Substitutions in a minibinder against a Penicillium enzyme

The target is a putative gamma-glutamylcyclotransferase from Penicillium.

Target sequence: MEYYFFYGSLMDRPKLAKILENPGWHELHSAKIVGWDCKMWGEYPALVRGSPKDVIRGMAFEVRTSKERDSLIAYETAYESGAYELQDCIIDLDGRGRVSGKTFVWNGEFSSLRAGTFDLKDWKLNQEGF

Starting minibinder: MSNTIIDGLAVGEIEFNGETYTVQAALYRDDDEVLGLLLADSDGEPELFIYSSELSEENKELVLKAIKEAQ

Here is the predicted structure of the unmutated complex.
């Protein structure tokens, strides 16, 4: 069992349930990681190394099975194999302390990224508009 | 086991770039390789994450010793 840190569309519980092929309630914990920065690759957020004090807030999910792990990896690599890579990180769970875990980190050309921020509320509104 | 060490690690304070910090957590691998440290000042803020490649050998040795003693 291992925590994964989400900072993009997987923070939307309906989307997460669809990707996991499990319609139940999935526990997500408010969390942060330190030393990372977030850029944009088109519509997708892309995590890169930041300055040591940079902070990214997101949600943590406890991955319990290899099926869940494989489903998450498949989702994050659907457009281009190798664009994102799992990396080890320290995840600070709000009100629960720190755990080791993993997150998806940009593994493509840095020149493909541009400044911007991912906003889950805006992302959810765009999904509903289609 | 978890690769995170939180509070109670007997490292004390370490120096990084001329400043003094406490170790809040350490990220390490199965063979006791330090991957990085979460540092903070005495108030616990601001936090800094420093990769092992940016740490002195002295600081890495202190952390590894404390990890082994906590096991």
């Amino acid at each position: 069992m291992e925590y994964y840190f989400f900072y993009g569309s997987l923070m939307d519980r309906p989307k997460l349930a669809k990707i996991l092929e499990n319609p139940g309630w999935h526990e997500l914990h408010s969390a942060k990681i330190v030393g990372w920065d977030c850029k944009m690759w088109g519509e997708y957020p892309a995590l890169v190394r930041g300055s040591p004090k940079d902070v990214i807030r997101g949600m943590a999910f406890e991955v319990r099975t290899s099926k869940e792990r494989d489903s998450l990896i498949a989702y994050e690599t659907a457009y281009e194999s190798g664009a994102y890579e799992l990396q080890d990180c320290i995840i600070d769970l709000d009100g629960r302390g720190r755990v080791s875990g993993k997150t998806f980190v940009w593994n493509g050309e840095f020149s493909s990224l541009r400044a911007g921020t991912f906003d889950l509320k805006d992302w959810k509104l765009n999904q509903e508009g289609f | 086991m978890s690769n995170t060490i939180i509070d109670g690690l007997a490292v004390g304070e370490i120096e990084f770039n001329g400043e003094t910090y406490t170790v809040q957590a350490a990220l390490y691998r199965d063979d006791d390789e330090v991957l990085g440290l979460l540092l903070a000042d005495s108030d616990g803020e601001p936090e800094l994450f420093i990769y092992s490649s940016e740490l002195s050998e002295e600081n890495k040795e202190l952390v590894l010793k404390a990890i082994k003693e906590a096991q």

Every structure and binding outcome here is a computed prediction, with no laboratory measurement behind it.

1. Q: What do p.Gln24Glu and p.Leu27Met do to the starting binder? Both lie on strand 3, where Gln24 grazes target Arg98 and Leu27 rests against target Asp88, Cys89 and Ile90. A: Predicted binding is about the same, so the starting design remains the parent, the best so far and the basis of the next trial. Glu24 forms a salt bridge with target Arg98, and Met27 additionally reaches target Ser100. However, the binder shifts and its Glu47 loses a salt bridge to target Lys32, so gains and losses may cancel.

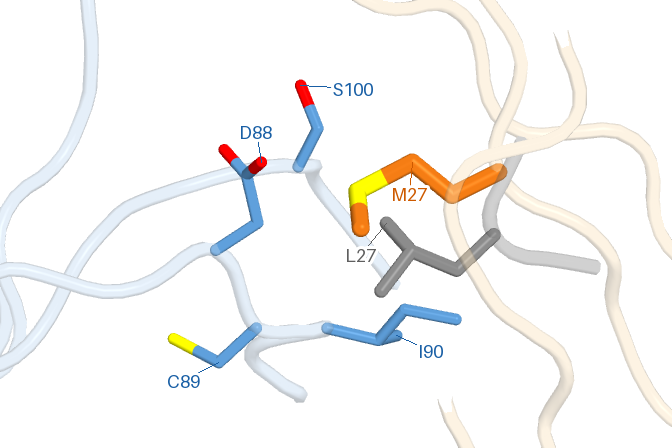
Binder substitution p.Leu27Met beside target Asp88, Cys89, Ile90 and Ser100, with the old side chain gray, the new one orange and target residues blue. Each close-up shows one of several predicted models, with close polar atoms joined by dashes; the description keeps to bonds found in a majority of the models.

2. Q: How does the binder respond to p.Pro46Tyr and p.Tyr51Phe? Pro46, in a loop, touches target Lys53, while Tyr51, on strand 5, lies against target Arg49. A: The pair is expected to enhance affinity, and both are carried forward. Tyr46 keeps the lysine contact, Phe51 meets target Trp36 as well as Arg49, and binder Leu35 settles against target Asp88. Aromatic rings can pack well along lysine and arginine side chains, but neither substitution can be credited separately.

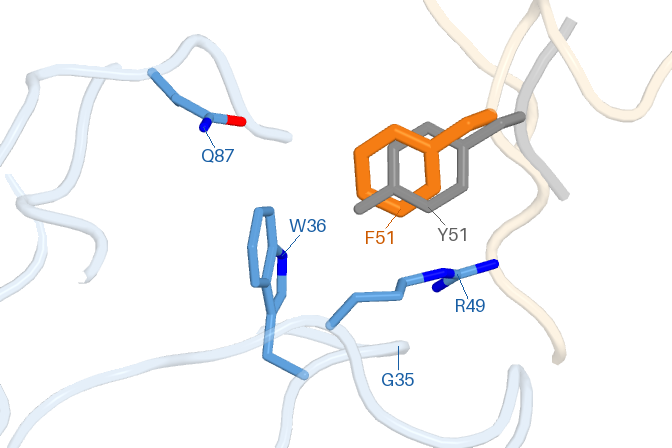
Binder substitution p.Tyr51Phe near target Trp36 and Arg49.

3. Q: What follows from p.Leu35Ala with p.Leu48Tyr? Binder Leu35, on strand 4, contacts target Asp88, and Leu48, on strand 5, sits against target Pro52 and Lys53. A: Predicted binding is sharply reduced, and the parent stays. Tyr48 keeps both partners, but Ala35 has no lasting hold on the target, and binder Leu38 parts from target Val34. Lost packing along strand 4 is a plausible cause, though the bulky tyrosine may contribute.

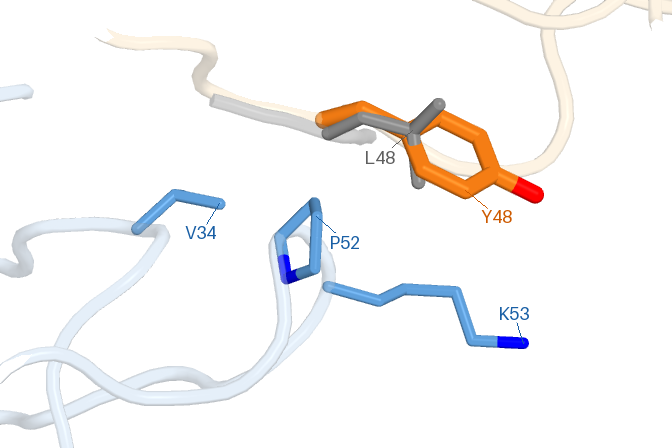
Binder substitution p.Leu48Tyr near target Val34, Pro52 and Lys53.

4. Q: What about p.Leu48Ala and p.Phe51Tyr? In the parent, Leu48 contacts target Pro52 and Lys53, and Phe51 contacts target Trp36 and Arg49. A: These are expected to reduce affinity and are dropped. Ala48 reaches only the proline. Tyr51 keeps both neighbours and adds a hydrogen bond to the backbone of target Asp88, and salt bridges appear elsewhere. The new polar contacts may not repay the lost packing, or the hydroxyl may be costly to strip of water.

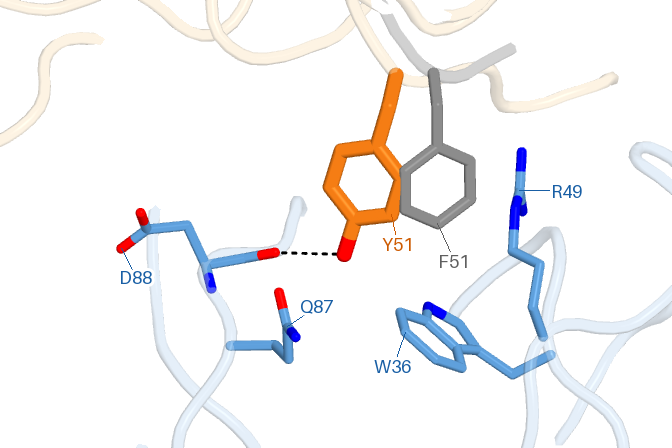
Binder substitution p.Phe51Tyr among target Trp36, Arg49, Gln87 and Asp88.

5. Q: How does the binder fare with p.Asp7Gly and p.Leu38Lys? Asp7, on strand 1, only brushes target Arg98, whereas Leu38, on strand 4, nestles against target Val34 and Arg98. A: Predicted binding falls steeply, and neither is kept. The variant has no reliable modelled position on the target. Lysine would put a positive charge beside a hydrophobic valine and a positive arginine, which seems unfavourable, although glycine could also loosen strand 1.

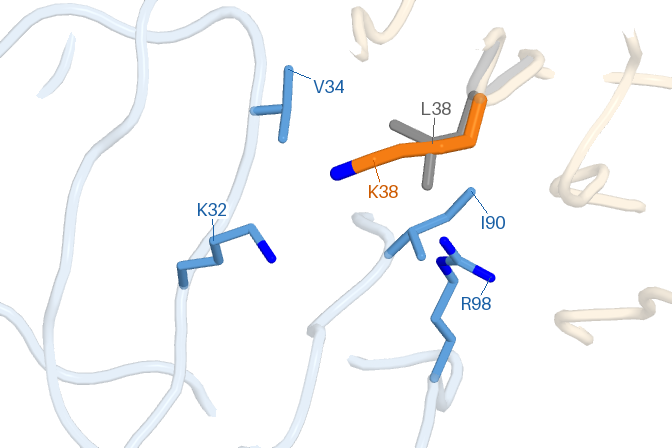
Binder substitution p.Leu38Lys, overlaid on the parent's pose, near target Lys32, Val34, Ile90 and Arg98.

6. Q: What happens with p.Leu48Glu and p.Phe49Ala, neighbours on strand 5? Leu48 touches target Pro52 and Lys53. Phe49 lies against target Val34 and Ile90, while its backbone hydrogen-bonds to target Arg49 and the backbone of Pro52. A: The pair is expected to reduce affinity greatly, so the parent stands. Glu48 gains a salt bridge to target Lys53, and Ala49 keeps the backbone bonds but loses target Ile90. The missing ring probably leaves a hydrophobic gap, though the glutamate may share the blame.

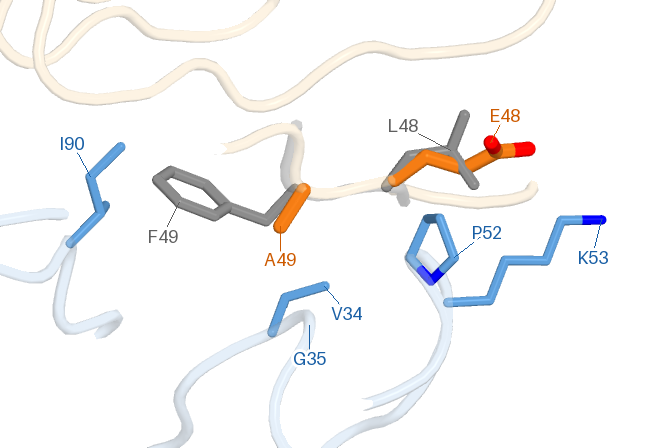
Binder substitutions p.Phe49Ala and p.Leu48Glu near target Val34, Pro52, Lys53 and Ile90.

7. Q: What does p.Leu38Glu do alone? The binder's leucine touches both the hydrophobic Val34 and the charged Arg98 of the target. A: Predicted binding is much weaker, and Leu38 stays. Glu38 forms a salt bridge with the arginine but loses the valine. This single substitution suggests that hydrophobic packing here is worth more than pairing with the nearby charge.

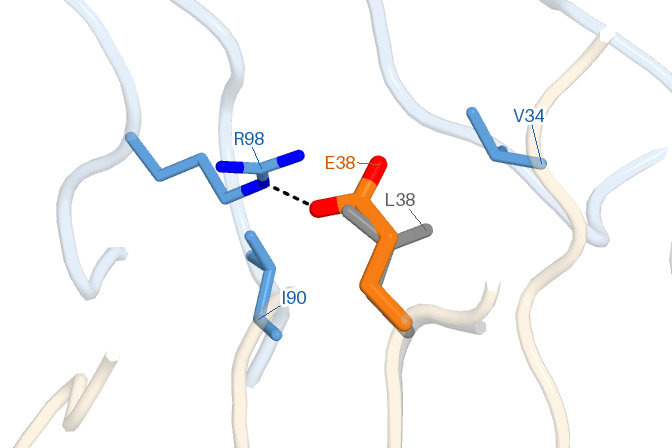
Binder substitution p.Leu38Glu near target Val34, Ile90 and Arg98.

8. Q: And p.Phe49Asp alone? The binder's ring covers target Val34 and Ile90, and its backbone bonds to target Arg49 and Pro52. A: A large loss of affinity is predicted, and the parent is retained. No dependable bound arrangement emerges. Aspartate is short and charged, so it would probably leave the hydrophobic patch unfilled while giving up favourable contacts with water.

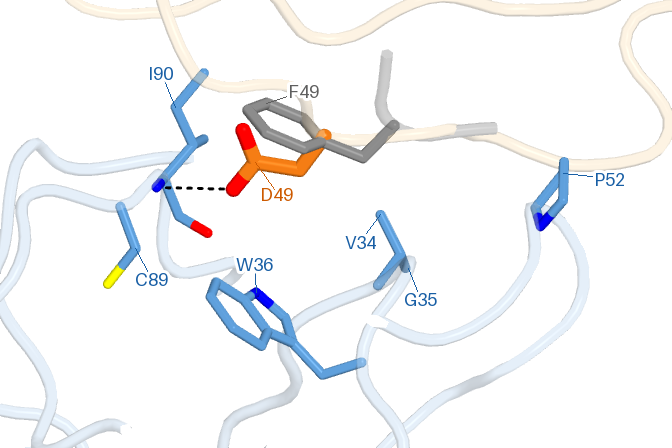
Binder substitution p.Phe49Asp near target Val34, Trp36, Pro52 and Ile90.

9. Q: What is the effect of p.Gln24Glu by itself? Binder Gln24 makes only glancing contact with target Arg98. A: Predicted binding is essentially unchanged, and the substitution is not adopted. Glu24 and binder Asp7 both form salt bridges with the arginine. Such pairs may earn little because water already stabilises the separate charges.

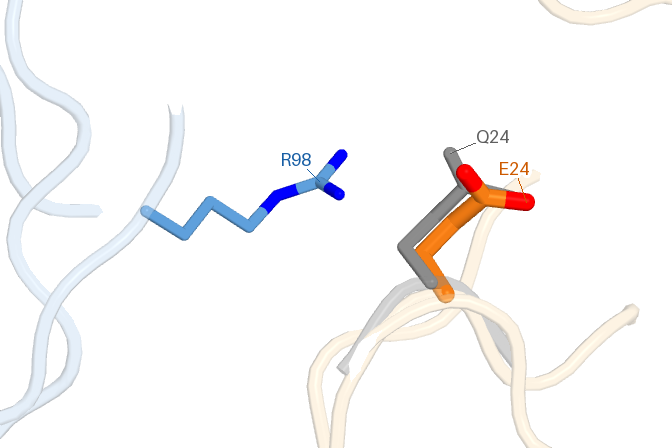
Binder substitution p.Gln24Glu beside target Arg98.

10. Q: What comes of p.Asp7Arg with p.Leu48Ile? Binder Asp7 skims target Arg98, and Leu48 leans on target Pro52 and Lys53. A: Little change in affinity is expected, so the parent stays. Arg7 makes no persistent target contact, and Ile48 keeps the leucine's partners. At target Arg49, a hydrogen bond from binder Ser53 replaces links from binder Glu54 and the Phe49 backbone. Similar packing and a trade of polar contacts may explain the tie.

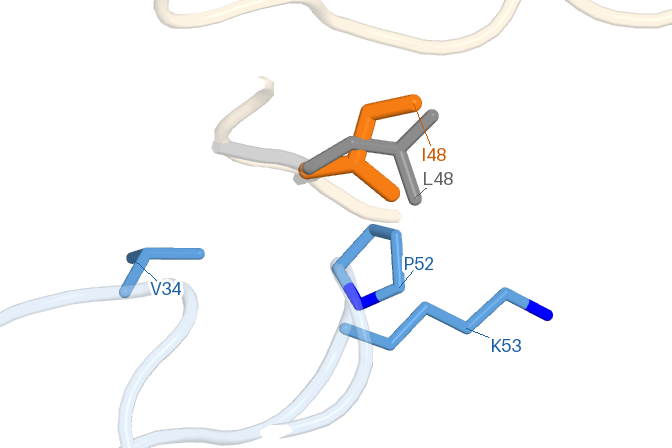
Binder substitution p.Leu48Ile near target Val34, Pro52 and Lys53.

11. Q: How does p.Leu48Met perform alone? The binder's leucine again starts against target Pro52 and Lys53. A: Predicted binding is improved, and Met48 joins the parent. It touches the same residues, while the backbone of binder Phe49 loses its hydrogen bond to target Arg49. The contacts do not explain the gain, though a flexible, unbranched side chain may fit this target loop more closely.

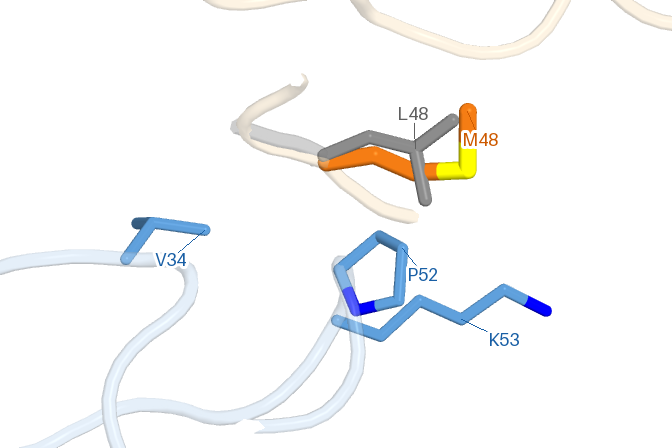
Binder substitution p.Leu48Met near target Val34, Pro52 and Lys53.

12. Q: What do p.Asn3His and p.Phe49Ile do together? Binder Asn3, in a loop, touches and hydrogen-bonds to target Asp88, and its backbone bonds to target Ser100. Phe49 spans target Val34 and Ile90. A: They are expected to reduce affinity substantially and are set aside. His3 keeps the aspartate bond, exchanges the serine bond for packing, and bonds to the backbone of target Gly101. Ile49 touches target Val34 and Gly35 but misses Ile90. Hydrophobicity without enough reach may be insufficient here, although the histidine's effect is not isolated.

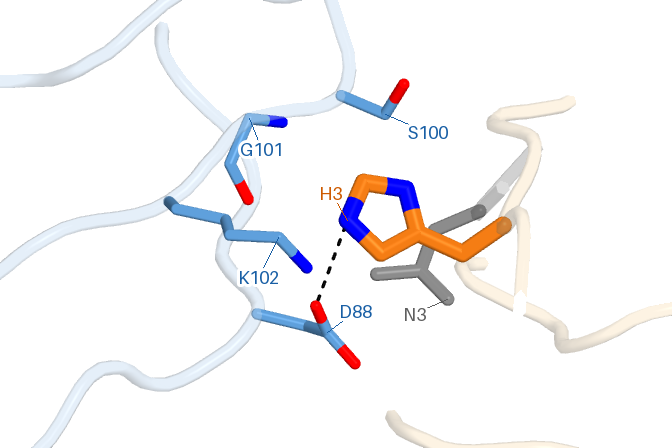
Binder substitution p.Asn3His near target Asp88, Ser100, Gly101 and Lys102.

13. Q: What happens when p.Gln24Glu is paired with p.Asp32Gly? Binder Gln24 is in slight contact with target Arg98, and binder Asp32 sits in a loop without regular target contact. A: This combination is expected to enhance affinity, and both enter the parent. Glu24 again pairs with the arginine, while Gly32 stays clear of the target. Since Glu24 alone was neutral in trial 9, glycine may help by easing the loop's turn. The parent has since gained Met48, however, so the cause remains uncertain.

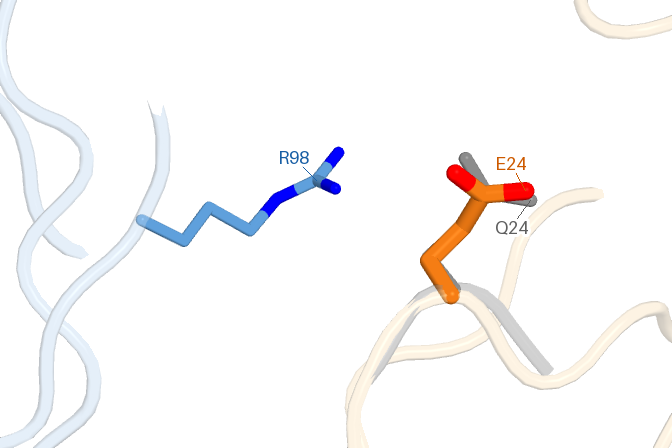
Binder substitution p.Gln24Glu next to target Arg98.

14. Q: What is the result of p.Met48Ile with p.Glu61Ala? Binder Met48 rests on target Pro52 and Lys53, while Glu61, in the helix, has no stable target contact. A: Predicted binding is markedly reduced, and both are discarded. Ile48 touches the same pair and Ala61 remains uninvolved, so the contacts offer no explanation. Isoleucine roughly matched leucine in trial 10, so giving up methionine may account for some of the loss, with an indirect effect of the helix substitution also possible.

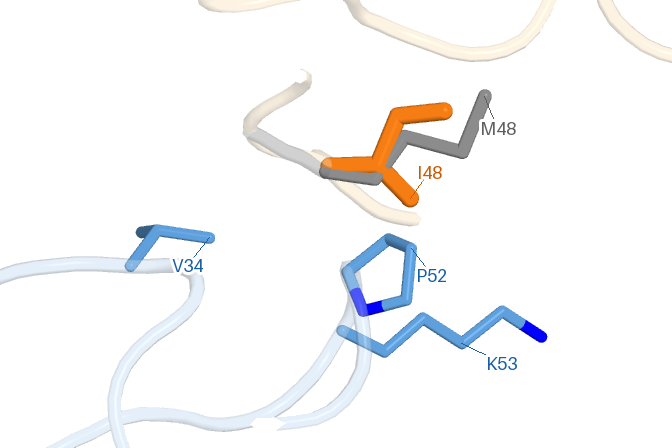
Binder substitution p.Met48Ile near target Val34, Pro52 and Lys53.

15. Q: How do p.Leu38Phe and p.Met48Glu affect the complex? Binder Leu38 meets target Val34 and Arg98, and Met48 meets target Pro52 and Lys53. A: Affinity is predicted to drop heavily, leaving the parent in place. The variant cannot be placed on the target with confidence. Phenylalanine may crowd a space that suits leucine, and glutamate may be too polar against the proline; either or both could be responsible.

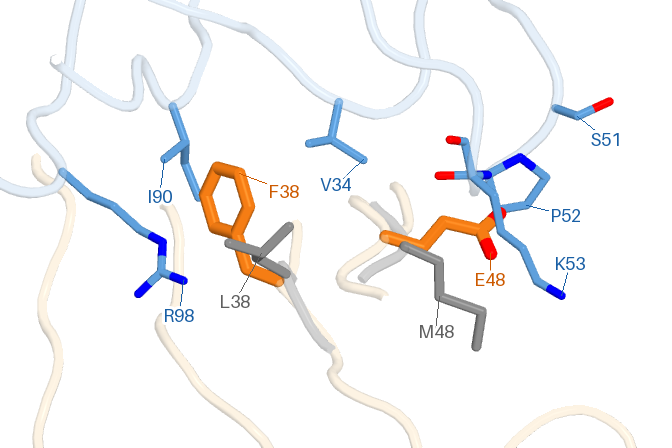
Binder substitutions p.Leu38Phe and p.Met48Glu, overlaid on the parent's pose, near target Val34, Pro52, Lys53 and Arg98.

16. Q: What about p.Leu27Met with p.Phe49Tyr? Binder Leu27 now lies along target Asp88, Cys89, Ile90 and Ser100, and Phe49 covers target Val34 and Ile90. A: Predicted binding is reduced, and neither is carried forward. Both new residues keep those partners. Binder Glu47 and Glu54 gain salt bridges to target Lys32 and Arg49, respectively, while the bond to Arg49 from binder Ser53 gives way to one from the Tyr49 backbone. Met27 was part of a neutral pair in trial 1, which tentatively points to tyrosine's hydroxyl suiting the hydrophobic patch poorly.

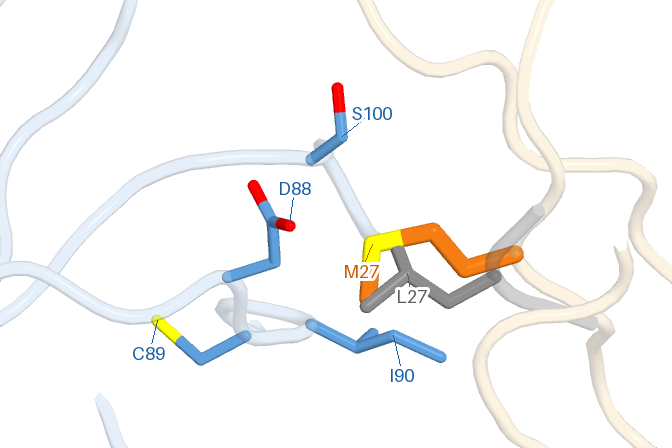
Binder substitution p.Leu27Met beside target Asp88, Cys89, Ile90 and Ser100.

17. Q: What follows from p.Ala25Glu with p.Phe49Ile? Binder Ala25, on strand 3, lightly touches target Ile90 and Arg98, while Phe49 sits on target Val34 and Ile90. A: The pair is expected to reduce affinity severely, and the parent holds. No trustworthy binding position is found. Isoleucine fell short of target Ile90 in trial 12, and glutamate would bring charge to that same hydrophobic residue, so both may disturb one patch.

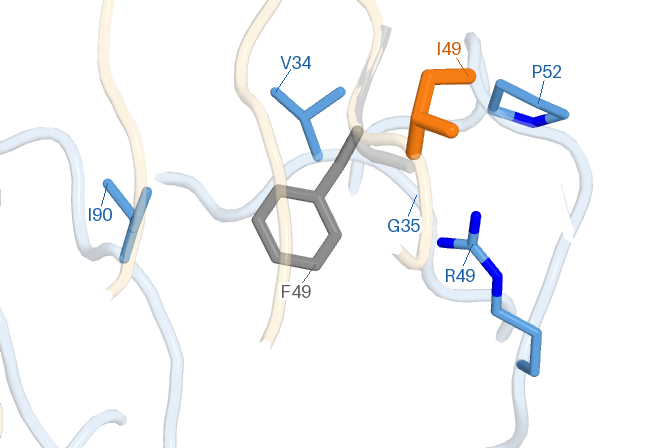
Binder substitution p.Phe49Ile near target Val34, Gly35, Arg49, Pro52 and Ile90.

The best design overall comes from trial 13 and carries p.Gln24Glu, p.Asp32Gly, p.Pro46Tyr, p.Leu48Met and p.Tyr51Phe. Its predicted binding is far better than that of the starting design, and its interface is modelled with confidence.

Final minibinder: MSNTIIDGLAVGEIEFNGETYTVEAALYRDDGEVLGLLLADSDGEYEMFIFSSELSEENKELVLKAIKEAQ

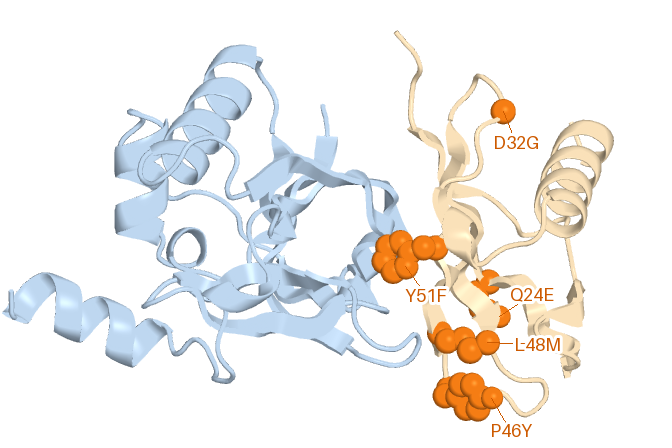
The whole final complex, with the target pale blue, the binder pale orange and side chains that differ from the start shown as orange spheres.

Against this target, the predictions favor well-fitted hydrophobic side chains on binder strands 4 and 5. Position 49 prefers phenylalanine, spanning target Val34 and Ile90 while its backbone pairs with target Pro52. Position 38 prefers leucine against target Val34 and Arg98. Every variant replacing either residue has weaker predicted binding. At position 48, methionine is the best side chain tried against target Pro52 and Lys53. Aromatic residues at 46 and 51 are favored as a pair, with tyrosine on target Lys53 and phenylalanine on target Trp36 and Arg49.

Around this core, binder Ile6, Leu27 and Leu35 pack along the target stretches around Asp88, Ile90 and Ser100. Binder Thr4 and Arg29 make polar contacts with target Asp88, Glu24 and Glu47 with target Arg98, and Ser53 with target Arg49, though most of these go untested. The predictions argue against putting charge at binder positions 38 or 49, shrinking the core side chains, or trading hydrophobic packing for a salt bridge.